The site on the target, a Chitinophagaceae protein containing a co-chaperone DjlA N-terminal domain, posed a mixed chemical problem: a binder had to cover hydrophobic side chains on helices and loops while accommodating the acidic and basic residues among them. The binder was a 114-residue nanobody. All structures and effects on binding described here came from prediction rather than laboratory measurement.

Target sequence: MMYNTYIDTADKAVCHLFLHCCFRDGNFSEAEIDSVSAKFVTLGLQKDLNFKDELVHYRSYKDTIADERQYIQDLISQINPTSELAVYSYCLELGLSDEALEFGEEELLKTIGTVLKIDATEQEIARKIFLQRQLVAANKFF

Starting nanobody: QVQLVESGGGLVQAGGSLRLSCAASGSISWYIMIGWYRQAPGKQRELVAAIILDVSINYADSVKGRFTLSRDNAKNTVYLQMNSLKPEDTAVYYCNVYFRKDYWGQGTQVTVSS

Backbone model:
Amino acid sequence: MMYNTYIDTADKAVCHLFLHCCFRDGNFSEAEIDSVSAKFVTLGLQKDLNFKDELVHYRSYKDTIADERQYIQDLISQINPTSELAVYSYCLELGLSDEALEFGEEELLKTIGTVLKIDATEQEIARKIFLQRQLVAANKFF
Amino acid sequence: QVQLVESGGGLVQAGGSLRLSCAASGSISWYIMIGWYRQAPGKQRELVAAIILDVSINYADSVKGRFTLSRDNAKNTVYLQMNSLKPEDTAVYYCNVYFRKDYWGQGTQVTVSS
């Protein structure tokens, strides 16, 4: 698989998981690129990686991913996270950047949660916390 | 972008019942608010019933005890059971979901004759 020979560090695997959460279904908007780039910096990935190079590499193979579950498994195995819920929560936040989840984004988050071995209760808690923060940010009710 | 399709409206006599349905093209679990609004001729659109954060259900005072909001997440469908209907309930009823912006169905007419 083309991505396996390139993605050979935990930092690359994190970066590509996040790019996939934002960009799997569509064209890259400037706002989405900025969102992933901001998280790339927040996590300190710029110390070892170049975001533009990683974006180019992701674009080169994203349309050749035949088995998305296996792709997610390979990335998470390479990440080997100490906190699976933290990884899930970042993916959730990136997948919900502009709009509520479409069916495709919901299925992606289910796949990530399953591979991370996070049970349905833990996934629901993460969802509810995120939606509560969005309610507060909306100012619609204050 | 989610699409909302309402059904179940129609003509009913006062004291009757109707059940409105709203089928969503996407998952409804990821919206802050899910519910129904209505608009009578010459009036502003008003909230009828809404589920907020899967926790609370808010009803307009005029429908409390008569209308029941429910949902089926597996079918991505929201229901409004309307009992003891009054002529004052006559309106176009709109399905609504909210996440950072409102999404609306095309509306379904409910007419309650005296």
């Amino acid at each position: 698989m083309m991505y396996n020979t390139y993605i050979d560090t935990a930092d690359k695997a994190v970066c590509h998981l996040f790019l996939h959460c934002c960009f799997r279904d569509g064209n890259f908007s400037e706002a989405e690129i900025d969102s992933v780039s901001a998280k790339f910096v927040t996590l300190g990935l710029q110390k070892d990686l170049n975001f533009k190079d990683e974006l180019v590499h992701y674009r080169s193979y994203k349309d050749t991913i035949a088995d998305e579950r296996q792709y997610i498994q390979d990335l998470i195995s390479q990440i080997n996270p100490t906190s699976e819920l933290a990884v899930y929560s970042y993916c959730l936040e990136l997948g919900l950047s502009d709009e509520a989840l479409e069916f495709g984004e919901e299925e992606l988050l289910k796949t990530i949660g399953t591979v991370l071995k996070i049970d349905a209760t833990e996934q629901e808690i993460a969802r509810k916390i995120f939606l509560q923060r969005q309610l507060v940010a909306a100012n619609k009710f204050f | 972008q989610v699409q909302l399709v309402e059904s179940g409206g129609g003509l009913v006599q006062a004291g009757g019942s109707l059940r409105l349905s709203c089928a969503a093209s996407g998952s409804i679990s990821w919206y802050i608010m899910i519910g129904w609004y209505r608009q009578a001729p010459g009036k502003q659109r008003e909230l009828v019933a809404a589920i907020i954060l899967d926790v609370s259900i808010n009803y307009a005072d005029s429908v409390k005890g008569r209308f029941t909001l429910s949902r089926d997440n597996a079918k991505n469908t929201v229901y409004l059971q309307m009992n003891s209907l009054k002529p004052e309930d006559t309106a176009v009823y709109y399905c609504n979901v909210y996440f950072r912006k409102d999404y609306w169905g095309q509306g379904t007419q409910v007419t309650v004759s005296s």

Residues were numbered sequentially along each chain, without an antibody numbering scheme. Each mutant was built on the running best, initially the starting nanobody, and compared with it.

The first replacement, V55T, altered a CDR2 valine that had no lasting contact with the target. With V55T, the binder was predicted to bind more tightly, and this mutant became the running best. Thr55 made no stable contact either, so the contacts did not explain the gain.

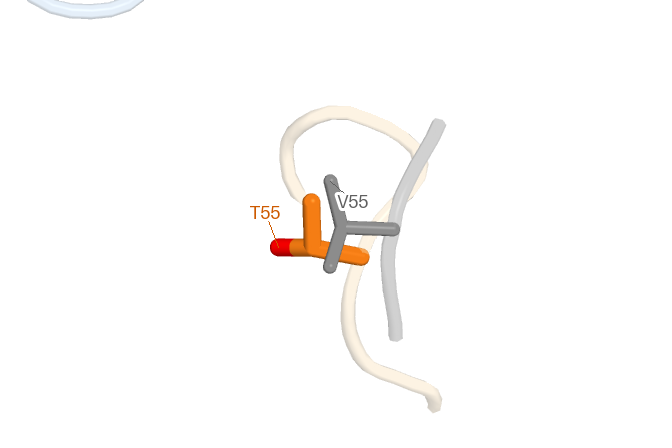
V55T, with no target residue near enough to draw; close-ups show old side chains in gray, new ones in orange and target residues in blue. Each close-up shows one of several predicted models, with close polar atoms joined by dashes; the text goes by what most predictions agree on, which may be fewer bonds.

F99W enlarged a CDR3 phenylalanine that lay against target Leu96, Glu99, Ala100, Phe130, Leu131 and Gln134. The change seemed to hurt predicted binding severely and was dropped. The mutant could not be placed reliably on the target, possibly because the indole was too large for the space the phenyl ring had filled.

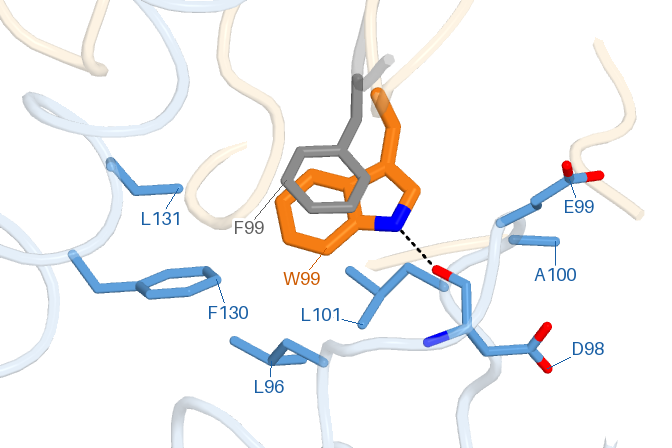
F99W among target residues including Leu96, Phe130 and Leu131.

Y31S and R100S were made together. In CDR1, Tyr31 had touched target Ala100, while Arg100 in CDR3 had hydrogen-bonded to target Gln134 and the backbone of Ser97. Swapped into the running best, the pair greatly impaired modelled binding and was rejected. No dependable complex emerged. Serine was probably too short to preserve these contacts, although the two effects could not be separated.

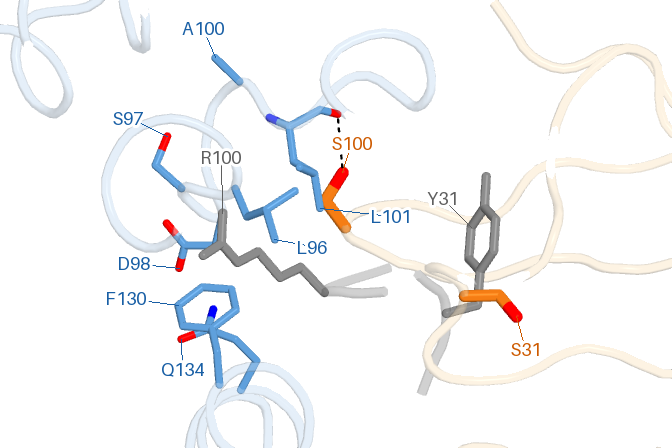
Y31S and R100S with target residues including Ser97, Ala100 and Gln134.

The next mutant combined S29N and I32S in CDR1 with Y103L in CDR3. Ser29 had made a backbone hydrogen bond to target Arg127, Ile32 had rested against target Gln134 and Leu135, and Tyr103 had grazed target Glu99 and Ala100. The model suggested that the combination strongly hindered recognition, and it was not kept. Asn29 retained the backbone bond, while Leu103 had no persistent partner. Ser32 hydrogen-bonded to the backbone of target Leu131 and still touched Leu135, which binder Met33 and Tyr98 now also reached. These additions may not have repaid the loss of isoleucine's nonpolar bulk, but no replacement was tested alone.

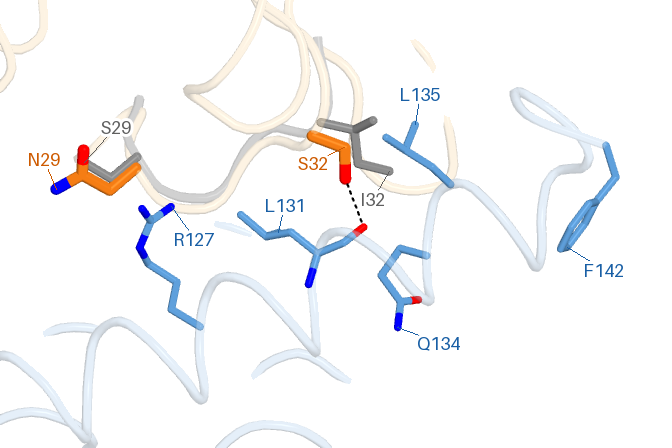
S29N and I32S with target residues including Arg127, Leu131 and Leu135.

S29G and Y98T changed the same serine and a CDR3 tyrosine that contacted target Ala138 and Lys140. With both, the binder was predicted to bind far less tightly, leaving the running best unchanged. Its position on the target became uncertain. Added flexibility from glycine or loss of the aromatic ring could have been responsible.

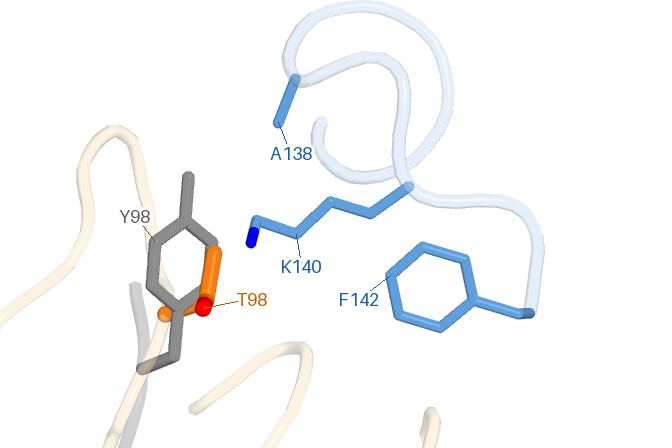
Y98T beside target Ala138, Lys140 and Phe142.

Y31L replaced only the tyrosine that leaned on target Ala100. The change seemed to hurt computed binding badly and was discarded. No well-defined binding mode remained, suggesting that hydrophobicity alone could not substitute for tyrosine's flat ring or hydroxyl group.

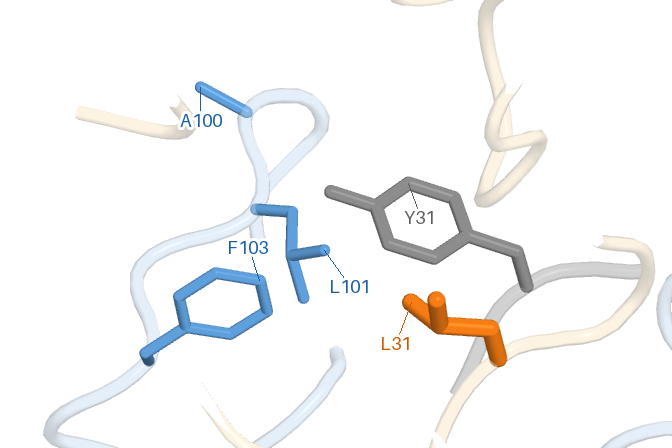
Y31L beside target Ala100, Leu101 and Phe103.

S27Y and F99M replaced a CDR1 serine hydrogen-bonded to target Glu106 and the phenylalanine seated by target Leu96, Phe130 and Leu131. Introduced into the running best, they sharply impaired predicted binding and were set aside. The model could not settle on a complex. Tyrosine may have crowded the serine's site, or flexible methionine may have fitted less closely than the phenyl ring.

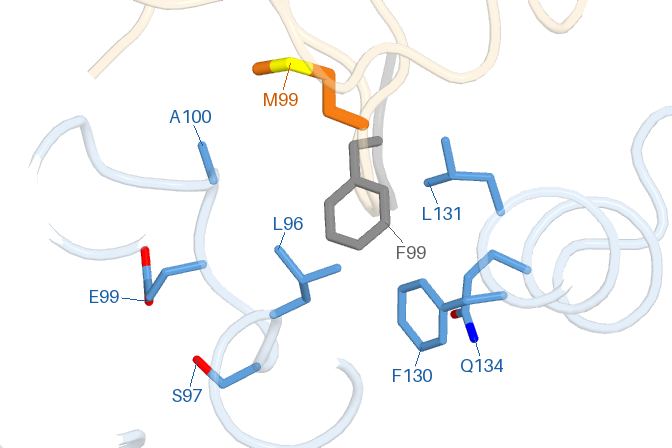
F99M among target residues including Leu96, Phe130 and Gln134.

L53H and D54N altered neighbours in CDR2. Leu53 had lain against target Leu131, Gln132 and Leu135, and Asp54 had formed a salt bridge with target Arg127 near the like-charged Glu124. The model suggested that the pair severely hindered recognition, so it was dropped. New contacts could not be assigned reliably. A more polar residue against the target's leucines and loss of the salt bridge were both plausible causes.

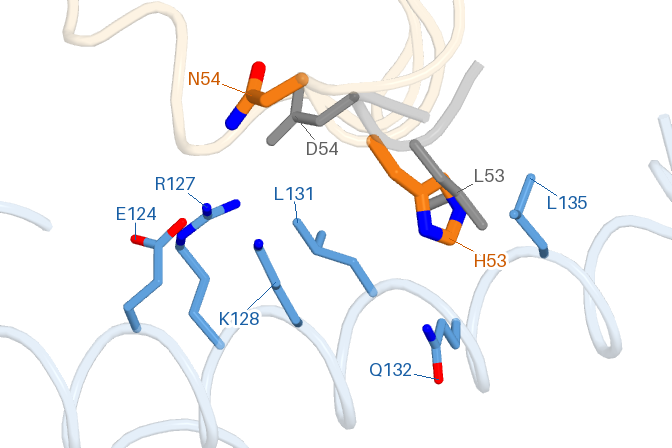
L53H and D54N with target residues including Arg127, Leu131 and Leu135.

Another mutant carried S29L, N58K and Y98L. Ser29 had bonded through its backbone to target Arg127, Asn58 in CDR2 had brushed target Phe142, and Tyr98 had met target Ala138 and Lys140. With these replacements, the binder was expected to bind much less tightly, and none was retained. No credible arrangement was found. As in the mutant containing Y98T, removal of the ring was a possible cause, confounded by the accompanying changes.

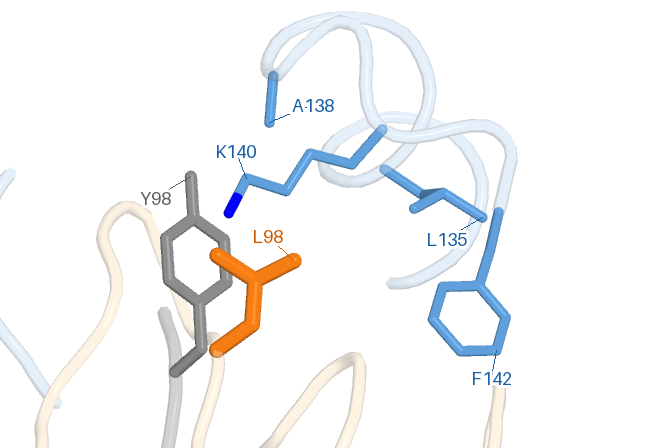
Y98L beside target Leu135, Ala138, Lys140 and Phe142.

S29R and D54E changed the serine and aspartate that engaged target Arg127, through a backbone hydrogen bond and a salt bridge respectively. The pair seemed to help predicted binding and entered the running best. Arg29 kept the backbone bond, lay against Arg127 despite their like charges, and formed salt bridges with target Glu106 and Glu124. Glu54 preserved the bridge to Arg127 and remained near Glu124, while binder Phe99 lost contact with target Leu131. The new charge pairs offered a likely explanation, though neither replacement could be credited alone.

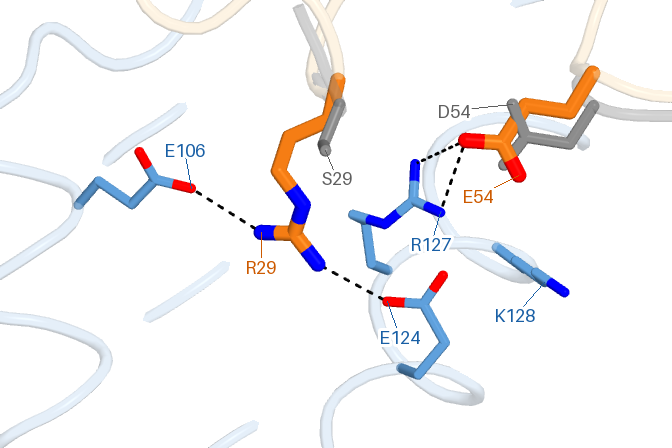
S29R and D54E with target Glu106, Glu124, Arg127 and Lys128.

D102E lengthened a CDR3 aspartate that formed a salt bridge with target Lys140. Swapped into the running best, it impaired modelled binding and was not adopted. Glu102 made only glancing contact with the lysine, suggesting that the extra methylene displaced the carboxylate. Elsewhere, binder Trp30 exchanged target Leu109 for Phe130, and binder Tyr31 lost target Ala100.

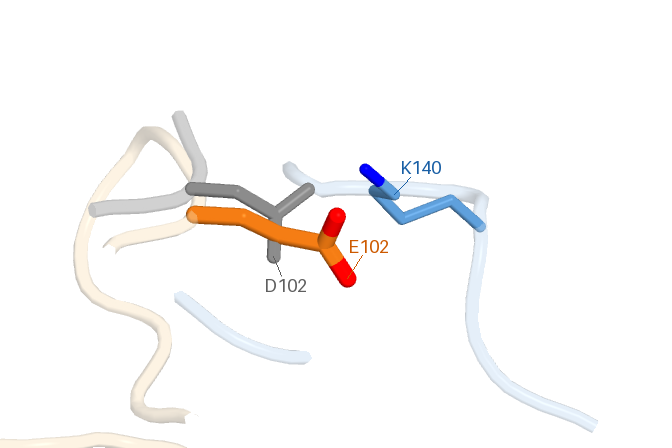
D102E beside target Lys140.

E54I replaced the glutamate that paired with target Arg127 close to Glu124. The model suggested that this greatly hindered recognition, and Glu54 stayed. The mutant had no reliable placement. Losing the salt bridge probably cost more than any relief from repulsion by Glu124.

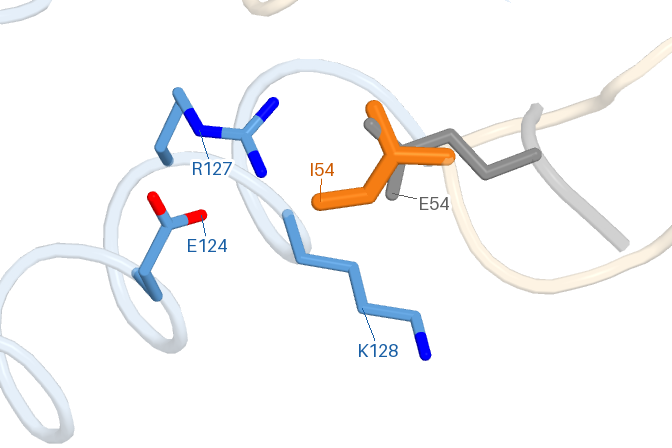
E54I beside target Glu124, Arg127 and Lys128.

I28L, I57T and K101H changed one residue in each CDR, none in sustained contact with the target. With all three, the binder was predicted to bind more tightly and became the running best. The new residues also lacked stable contacts, but binder Trp30 gained target Ala100 and binder Phe99 regained target Leu131. An indirect adjustment of the loops was plausible, although it could not be traced to one replacement.

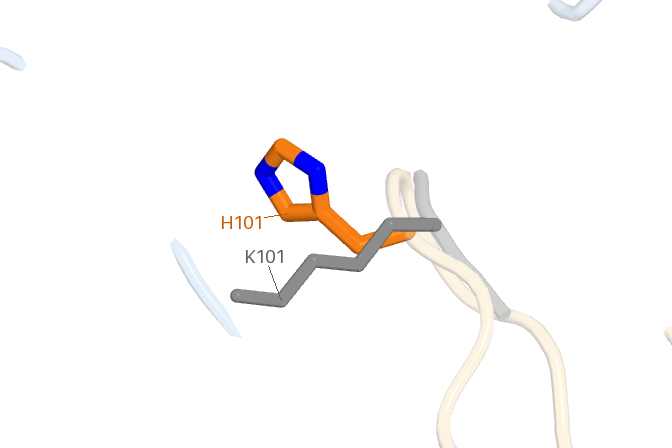
K101H, with no target residue near enough to draw.

W30P, F99Y and Y103H altered three aromatic residues. In CDR1, Trp30 had contacted target Leu96, Ala100, Leu101, Leu109 and Arg127 and hydrogen-bonded to Glu106. Phe99 had occupied its site by target Phe130, and Tyr103 had skimmed target Glu99. The combination seemed to hurt computed binding severely and was rejected. No trustworthy complex was obtained. Loss of the broad indole surface was a likely contributor, though the added hydroxyl at position 99 may also have been poorly accommodated.

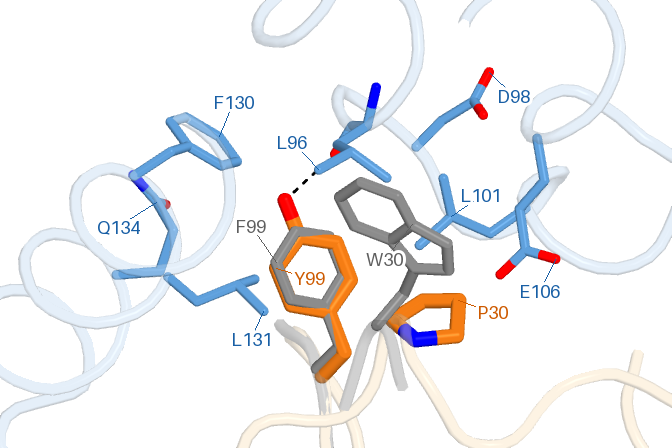
W30P and F99Y with target residues including Leu96, Glu106 and Phe130.

I34V in CDR1 and N58K in CDR2 replaced residues that had no regular target partner in the running best. Together they left predicted binding essentially unaltered and were not carried forward. Neither new side chain engaged the target steadily, consistent with the neutral result.

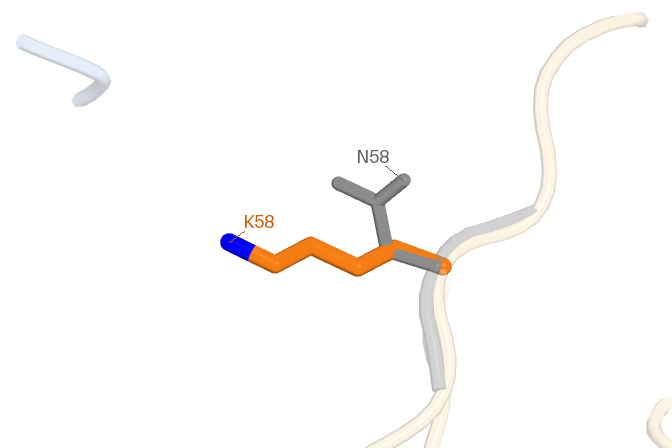
N58K, with no target residue near enough to draw.

The best design overall carried I28L, S29R, D54E, V55T, I57T and K101H. It was predicted to bind far better than the starting nanobody, through a confidently modelled interface.

Final nanobody: QVQLVESGGGLVQAGGSLRLSCAASGSLRWYIMIGWYRQAPGKQRELVAAIILETSTNYADSVKGRFTLSRDNAKNTVYLQMNSLKPEDTAVYYCNVYFRHDYWGQGTQVTVSS

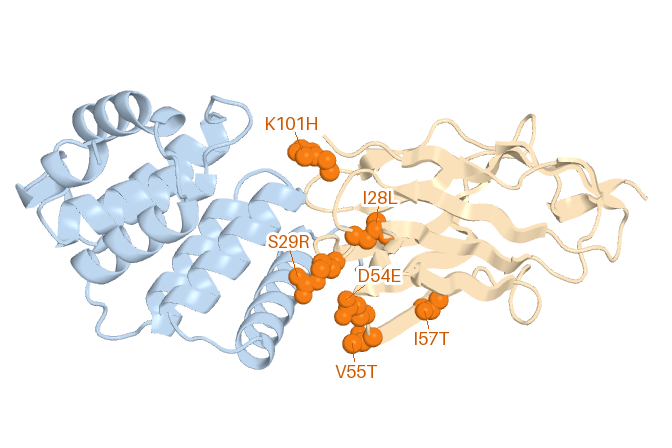
The final complex, with the target in pale blue, the binder in pale orange and side chains that differ from the start as orange spheres.

The predictions favored a binder that covered the target's nonpolar surface with aromatic residues at positions 30, 31, 98 and 99 and aliphatic ones at 32 and 53. Single replacements supported tyrosine over leucine at 31 and phenylalanine over tryptophan at 99; evidence for the others came from contacts and combined mutants. Around this core, the favored binder presented Ser27 to target Glu106, Arg29 to Glu106 and Glu124, an acid at 54 to Arg127, Arg100 to the target backbone around Leu96, and the short Asp102 to Lys140. The predictions argued against shrinking or reshaping the core side chains, removing the charge at 54 or lengthening the acid at 102. They favored keeping the core intact while adding complementary charge at its edge and varying nearby loop positions outside direct contact.